# Designing a minibinder against an OmpA family protein

The surface this binder covers is mostly loop. One stretch, rich in serine and glycine, leads into a helix, and another carries a proline and small hydrophobic residues flanked by charged and polar ones. Both belong to an OmpA family protein from Amaricoccus, and the sequence here may be just one domain of it.

Target sequence: ACKPRRRRLARAPIAFAPGSAELAAESGAVLDEVATALGACPDVALEIGGHTDSEGSESGNQQLSQRRAEAVLAALRERGLALPQATARGYGESRPVADNGTAEGRAQNRRIAFSPLQAEGDEEGSGDGPQ

Starting binder, a 71-residue minibinder: QSYKEKAEKAEKKLKEYMKNPDPKNYQEVLYLYNRYEKYNKKLGNDSPEVKKFIKSAKKFIEELKKKYEAQ

Backbone model:
Amino acid sequence: ACKPRRRRLARAPIAFAPGSAELAAESGAVLDEVATALGACPDVALEIGGHTDSEGSESGNQQLSQRRAEAVLAALRERGLALPQATARGYGESRPVADNGTAEGRAQNRRIAFSPLQAEGDEEGSGDGPQ
Amino acid sequence: QSYKEKAEKAEKKLKEYMKNPDPKNYQEVLYLYNRYEKYNKKLGNDSPEVKKFIKSAKKFIEELKKKYEAQ
Repeated sequence: ACKPRRRRLARAPIAFAPGSAELAAESGAVLDEVATALGACPDVALEIGGHTDSEGSESGNQQLSQRRAEAVLAALRERGLALPQATARGYGESRPVADNGTAEGRAQNRRIAFSPLQAEGDEEGSGDGPQ
Repeated sequence: QSYKEKAEKAEKKLKEYMKNPDPKNYQEVLYLYNRYEKYNKKLGNDSPEVKKFIKSAKKFIEELKKKYEAQ
């Protein structure tokens, strides 16, 4: 099975305009690097996960994170990747990696994560439906 | 539901994890802590009881993180 260099995909920051799903201009170079890595594995099963800090409403953060993940997937496809098994999923504030009580922690939580999906798990079970 | 209900649910679940520490639960513990803090802040609830619990939970999270990253 084809496995991209996943240990390096999530290291580059992908930036957006404030409160927006509009990719910042500096994200282009990062997206070029991601697209190059994924080009070796065009059929990889991949989740592009959007995450926020906890400022604002839960529903607003869910919507924003979903739109940001979708924007990243679209930007990769614009670079010539088909990615037929890639998904974009917003997690809002539900998957923190740091304390939202500090500016440093909030910056760590505001992120895009690339997660290769396991082949034997085509079905994730009875989790919440897409929304 | 209400901010109060959300804070109370987070506190209850977080206390359950604190009684039975398991590094596998680190991310869920961190999520519950962040919810407790967020919703008490939205309520303006900075009572001594809330401050004491936040301090205790932060210490628990720091210790759990060390075990989570070591394993």

The binder lays its second helix across target residues S54 to E58 and E93 to N100. All structures and binding outcomes here are computed from models of the complex, and none is measured. Each trial mutates the parent, meaning the best design so far, and is compared with it.

## Trial 1: N34->K and K42->S

Binder N34 hydrogen-bonds to the backbone of target A98 and N100 and rests against N100. Binder K42 has no stable contact. With N34->K and K42->S, predicted affinity falls relative to the parent.

Neither new residue holds on to the target, and the binder sits differently. A long lysine may fit poorly where asparagine lay close to the loop, though the paired mutations cannot be separated.

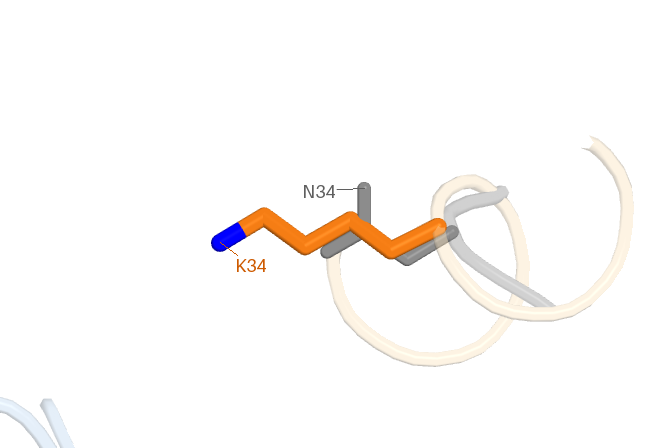
N34->K with the old binder laid onto the new pose, the old side chain gray and the new one orange; target residues, blue in these close-ups, are too distant to be drawn here. In every panel, a dashed line is a polar contact in that particular model; a bond that most other predictions lack is treated as absent in the text.

## Trial 2: K6->R and R35->E

Binder K6, on the first helix, grazes target E58, while binder R35 forms a salt bridge with it. The way I read the prediction, K6->R with R35->E is a loss for binding.

R6 now pairs with E58, but E35 puts a negative charge beside it, and that repulsion plausibly outweighs the new bridge. Contacts shift elsewhere too: binder K58 pairs with target D99, while binder Q27 and K38 lose their backbone bonds to target P96 and G56, respectively.

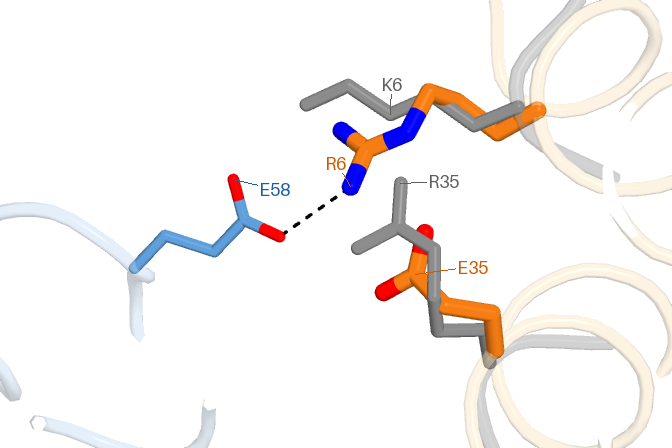
R35->E and K6->R beside target E58.

## Trial 3: Y33->P

Binder Y33 only brushes target D99. The Y33->P variant is expected to bind far less avidly than the parent.

The model finds no reliable placement for it. Proline lacks the backbone NH that a helix needs, so it probably distorts the helix carrying the interface.

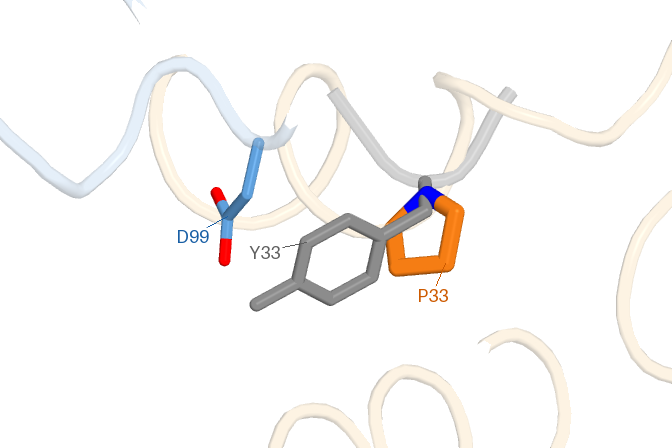
Y33->P near target D99, with the variant laid onto the earlier design's pose.

## Trial 4: L30->M and Y39->H

Binder L30 lies against target P96, V97 and A98, and binder Y39 hydrogen-bonds to target E58. The computed verdict on L30->M with Y39->H is reduced binding.

The variant has no dependable pose. Methionine is more flexible than leucine and histidine is shorter than tyrosine, so either end of the interface could be loosened.

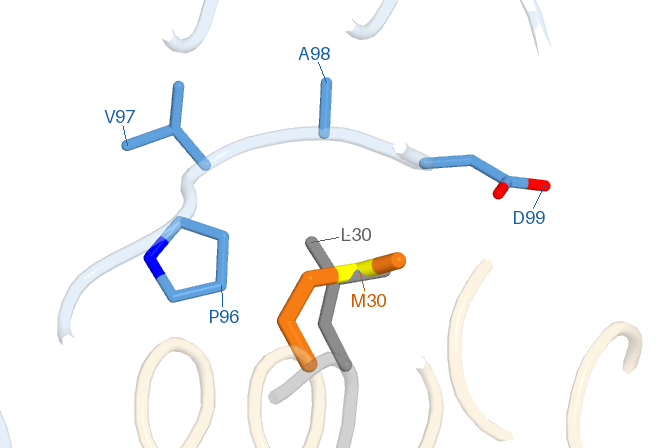
L30->M beside target P96, V97, A98 and D99.

## Trial 5: K6->Q

This time binder K6, with its marginal contact to target E58, changes alone. K6->Q lowers predicted affinity relative to the parent.

Q6 makes no lasting contact. So little is lost that contacts hardly explain the result, though a positive charge near E58 may help from a distance.

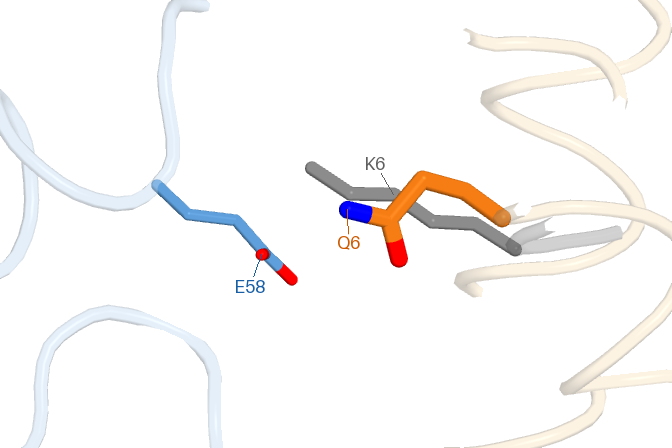
K6->Q near target E58.

## Trial 6: K6->E and L30->M

Binder K6 sits at the edge of target E58, and binder L30 covers target P96 to A98. As I see the modelled result, K6->E with L30->M costs binding.

No convincing complex emerges. An acid near E58 could be repelled, but methionine has now appeared in two weaker variants and may share the blame.

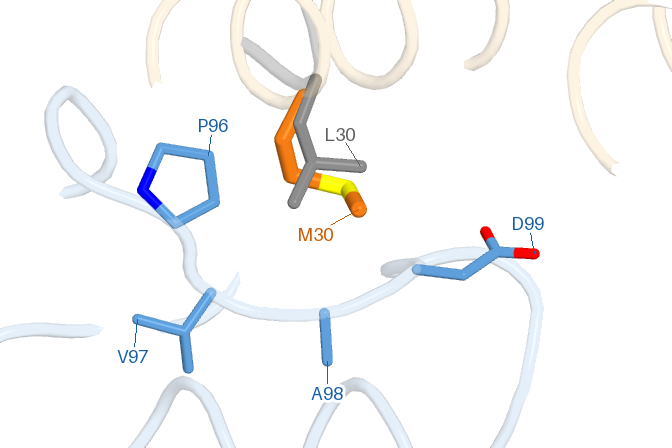
L30->M against the target loop from P96 to D99.

## Trial 7: Q27->L and L30->F

Binder Q27 hydrogen-bonds to the backbone of target P96, next to the patch under binder L30. The Q27->L, L30->F variant is predicted to bind about as well as the parent.

L27 loses hold of the target, while F30 covers the same P96, V97 and A98 as leucine did. Binder N34 gains contacts with target P96 and N100, and binder K41 approaches the like-charged target R106. The patch seems to accept a larger hydrophobe, although gains and losses may cancel. The starting design remains the parent.

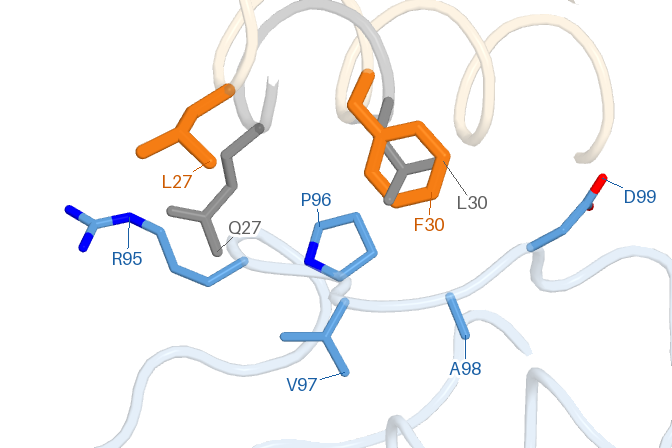
L30->F and Q27->L along target R95 to D99.

## Trial 8: Y31->F and E37->L

Binder Y31 leans on target S94 and P96, and binder E37 sits close to target D99, another acid. The modelled verdict on Y31->F with E37->L is improved binding.

F31 keeps the packing without the hydroxyl, and L37 lightly touches target D99 and G101. Binder Y33 now packs against D99 and hydrogen-bonds to it, and binder N34 reaches target P96. Relief of charge repulsion is an attractive explanation, but neither mutation is tested alone. Both carry forward into the new parent.

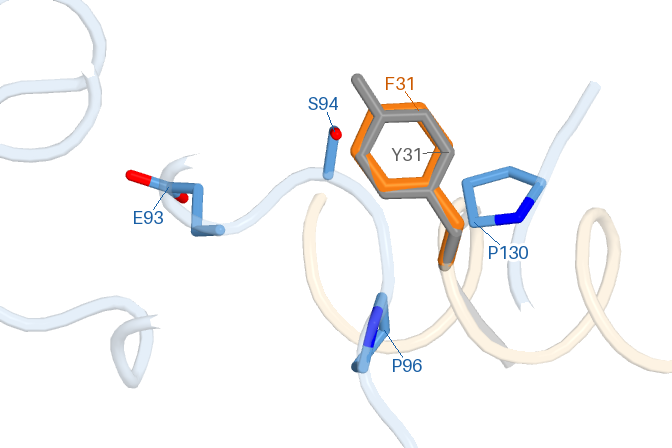
Y31->F with target E93, S94, P96 and P130.

## Trial 9: L30->Y and Y39->I

Binder L30 still rests on target P96 to A98, and binder Y39 still bonds to target E58. With L30->Y and Y39->I, predicted affinity drops far below the parent's.

The binder cannot be placed with confidence. Isoleucine cannot hydrogen-bond to E58, and tyrosine brings a hydroxyl to a largely nonpolar patch. Since phenylalanine was tolerated at 30, ring size alone is an unlikely cause.

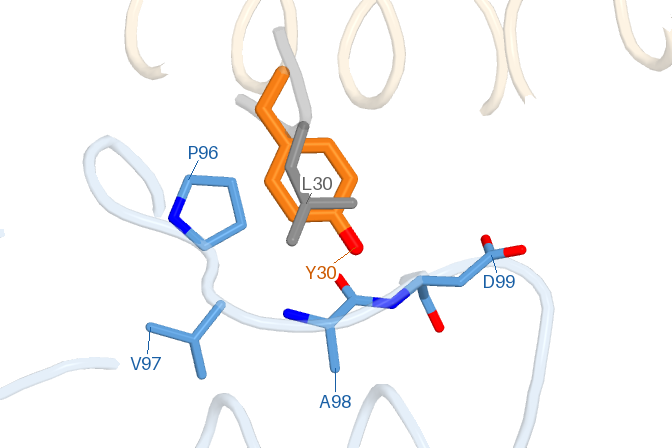
L30->Y beside target P96, V97, A98 and D99.

## Trial 10: K6->N and K38->S

Binder K6 skims target E58. Binder K38 hydrogen-bonds to the backbone of target S54 and G56, packs against S54 and forms a salt bridge with target E93. To my eye, the prediction makes K6->N with K38->S a large loss for binding.

No trustworthy pose remains. Serine has neither the reach nor the charge to link the two target loops, though removing K6 may contribute as well.

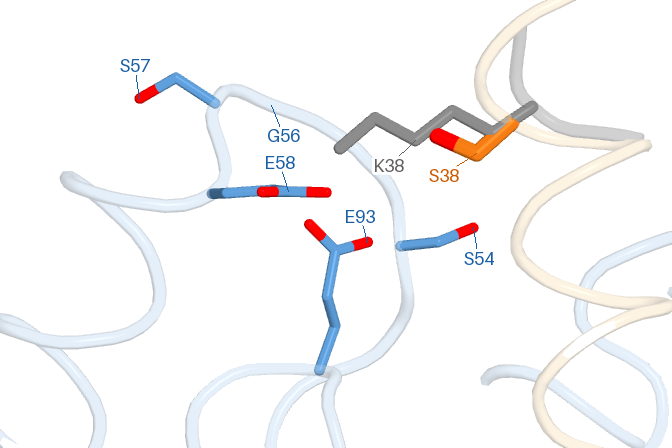
K38->S among target S54, G56, S57, E58 and E93.

## Trial 11: R35->G

Binder R35 makes its salt bridge to target E58. The R35->G variant is likely, by the model, to bind much less avidly than the parent.

G35 makes no stable contact, and binder Y39 also loses its hydrogen bond to E58. The arginine may hold that glutamate in place for the tyrosine, and glycine may also weaken the helix.

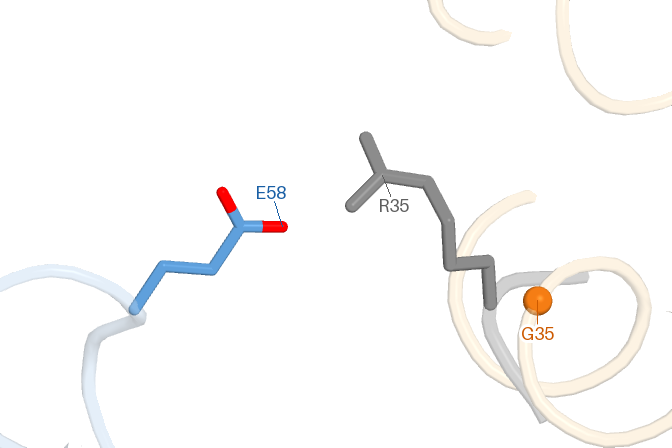
R35->G near target E58.

## Trial 12: Q27->E and N34->K

In this parent, binder Q27 has no persistent contact. Binder N34 packs against target P96 and N100, and hydrogen-bonds to N100 and the A98 backbone. The computed verdict on Q27->E with N34->K is sharply reduced binding.

The model cannot settle on a pose. As in trial 1, lysine may be too bulky for position 34, but again it does not come alone.

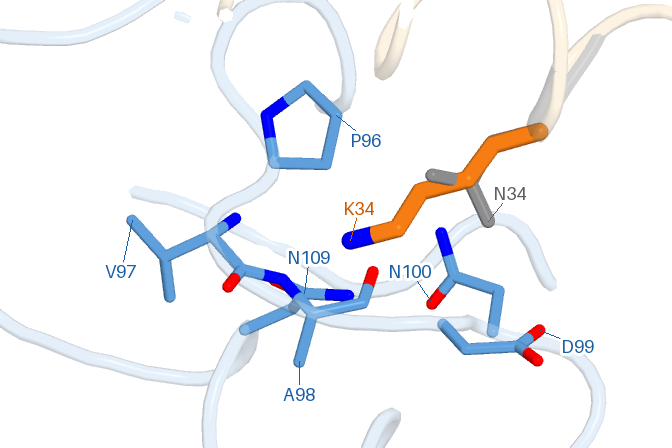
N34->K near target P96 to N100 and N109, with the variant laid onto the earlier design's pose.

## Trial 13: Y33->F

Binder Y33 now packs against target D99 and hydrogen-bonds to it. Y33->F decreases predicted affinity greatly relative to the parent.

F33 only grazes D99, and binder N34 loses its packing on target P96 and a hydrogen bond to target N100. Only a hydroxyl has gone, so in this parent it appears to help seat the helix against the loop.

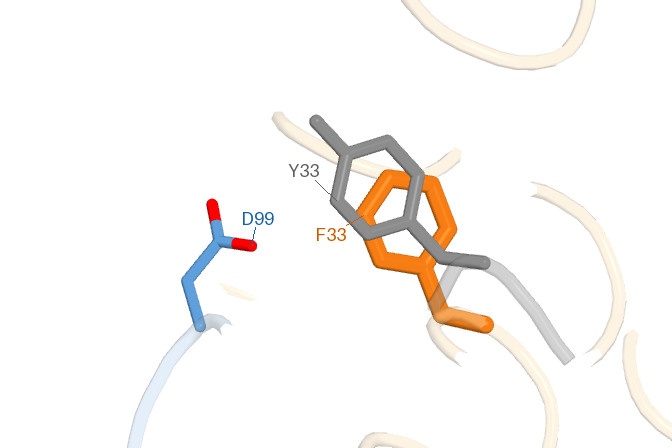
Y33->F beside target D99.

## Trial 14: N34->S

Binder N34 is tucked against target P96 and N100, bonding to N100 and the A98 backbone. The way I read the model, N34->S is a large gain for binding.

S34 still touches and hydrogen-bonds to N100, but gives up the other contacts. Binder Q27 now packs against target P96 and binder F31 against target E93, while binder Y33 lets go of target D99, so that bond is not needed in every design. A smaller side chain may let the helix settle more comfortably. This variant becomes the parent.

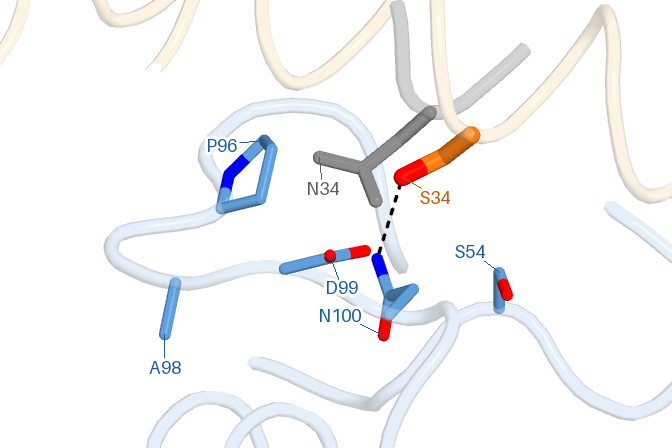
N34->S with target S54, P96, A98, D99 and N100.

## Trial 15: S34->D

Binder S34 rests on target N100 and hydrogen-bonds to it. The S34->D variant is predicted to bind far less avidly than the parent.

D34 keeps those contacts and adds a bond to target S54, but its charge lies near target E93. Binder R35 and K38 make new contacts with E93, while binder Q27 loses its hold on target R95 and its bond to P96. The added hydrogen bond probably cannot pay for placing two acids together.

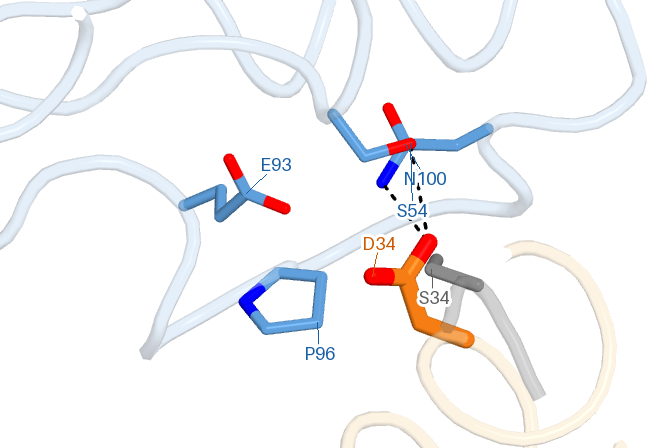
S34->D among target S54, E93, P96 and N100.

## Trial 16: K38->D

Binder K38 bonds to the backbone of target S54 and G56 and pairs with target E93. The modelled verdict on K38->D is greatly reduced binding.

No credible pose is found. Aspartate is short, cannot donate hydrogen bonds to backbone carbonyls, and would repel E93. Together with trial 10, this suggests the site needs a long, positive side chain.

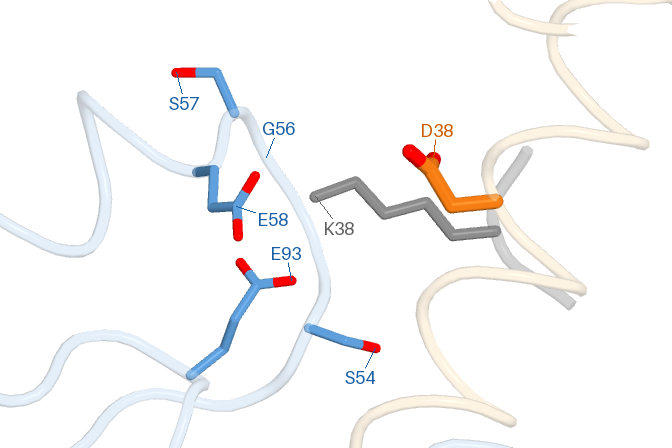
K38->D among target S54, G56, S57, E58 and E93.

## Trial 17: Y39->N

Binder Y39 both hydrogen-bonds to target E58 and packs against it. With Y39->N, predicted affinity is lower than the parent's.

N39 makes no steady contact. Asparagine can hydrogen-bond but is probably too short to reach, which also fits the weaker variants carrying histidine or isoleucine here.

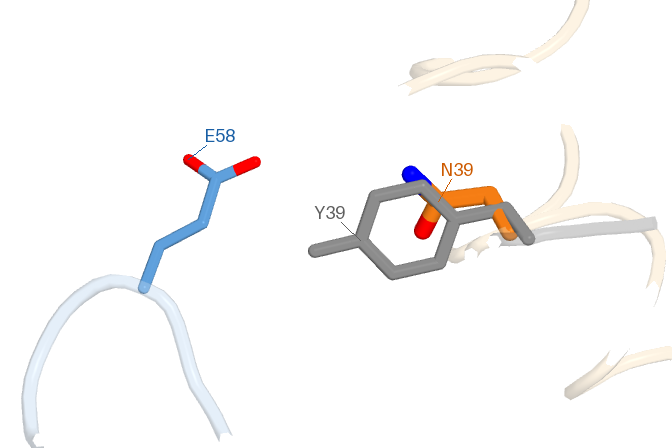
Y39->N near target E58.

## What this target wants from a binder

The best design comes from trial 14. It carries Y31->F, N34->S and E37->L, and is predicted to bind far better than the starting design, with a confidently modelled interface.

Final binder: QSYKEKAEKAEKKLKEYMKNPDPKNYQEVLFLYSRYLKYNKKLGNDSPEVKKFIKSAKKFIEELKKKYEAQ

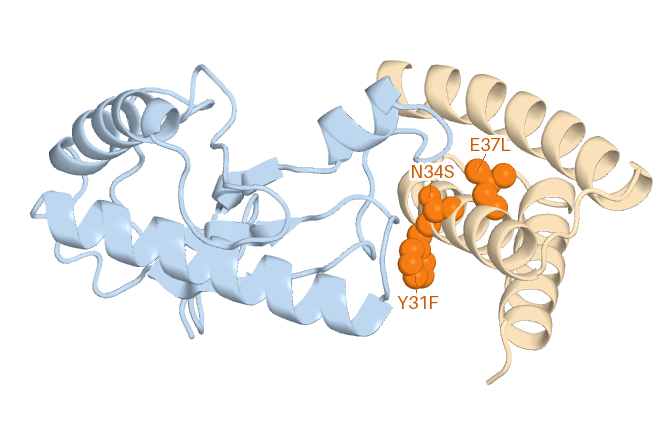
The whole final complex, with the target pale blue, the binder pale orange and the side chains that differ from the start as orange spheres.

The predictions favor an intact helix that meets the target's acids with positive charge. Binder R35 pairs with target E58, and binder Y39 adds a long-reaching hydrogen bond to the same residue. Binder K38 links target E93 to the backbone of S54 and G56. Changing any of these alone weakens predicted binding, as does replacing the peripheral binder K6 with glutamine.

Around target P96, the models favor hydrophobic packing: leucine, or perhaps phenylalanine, at binder position 30, and an aromatic ring at 31. Binder Q27 bonds to the backbone of target R95 and P96, though it looks more replaceable. Position 34 does best with a small, neutral hydrogen-bonding side chain, serine, against target N100. Tyrosine is the safest choice at 33, and leucine at 37 is supported only together with F31.

The predictions argue against acids facing target E58 or E93, and probably D99. They also disfavor a bulky or charged residue at binder position 34, short side chains at 35, 38 and 39, and proline within the binding helix.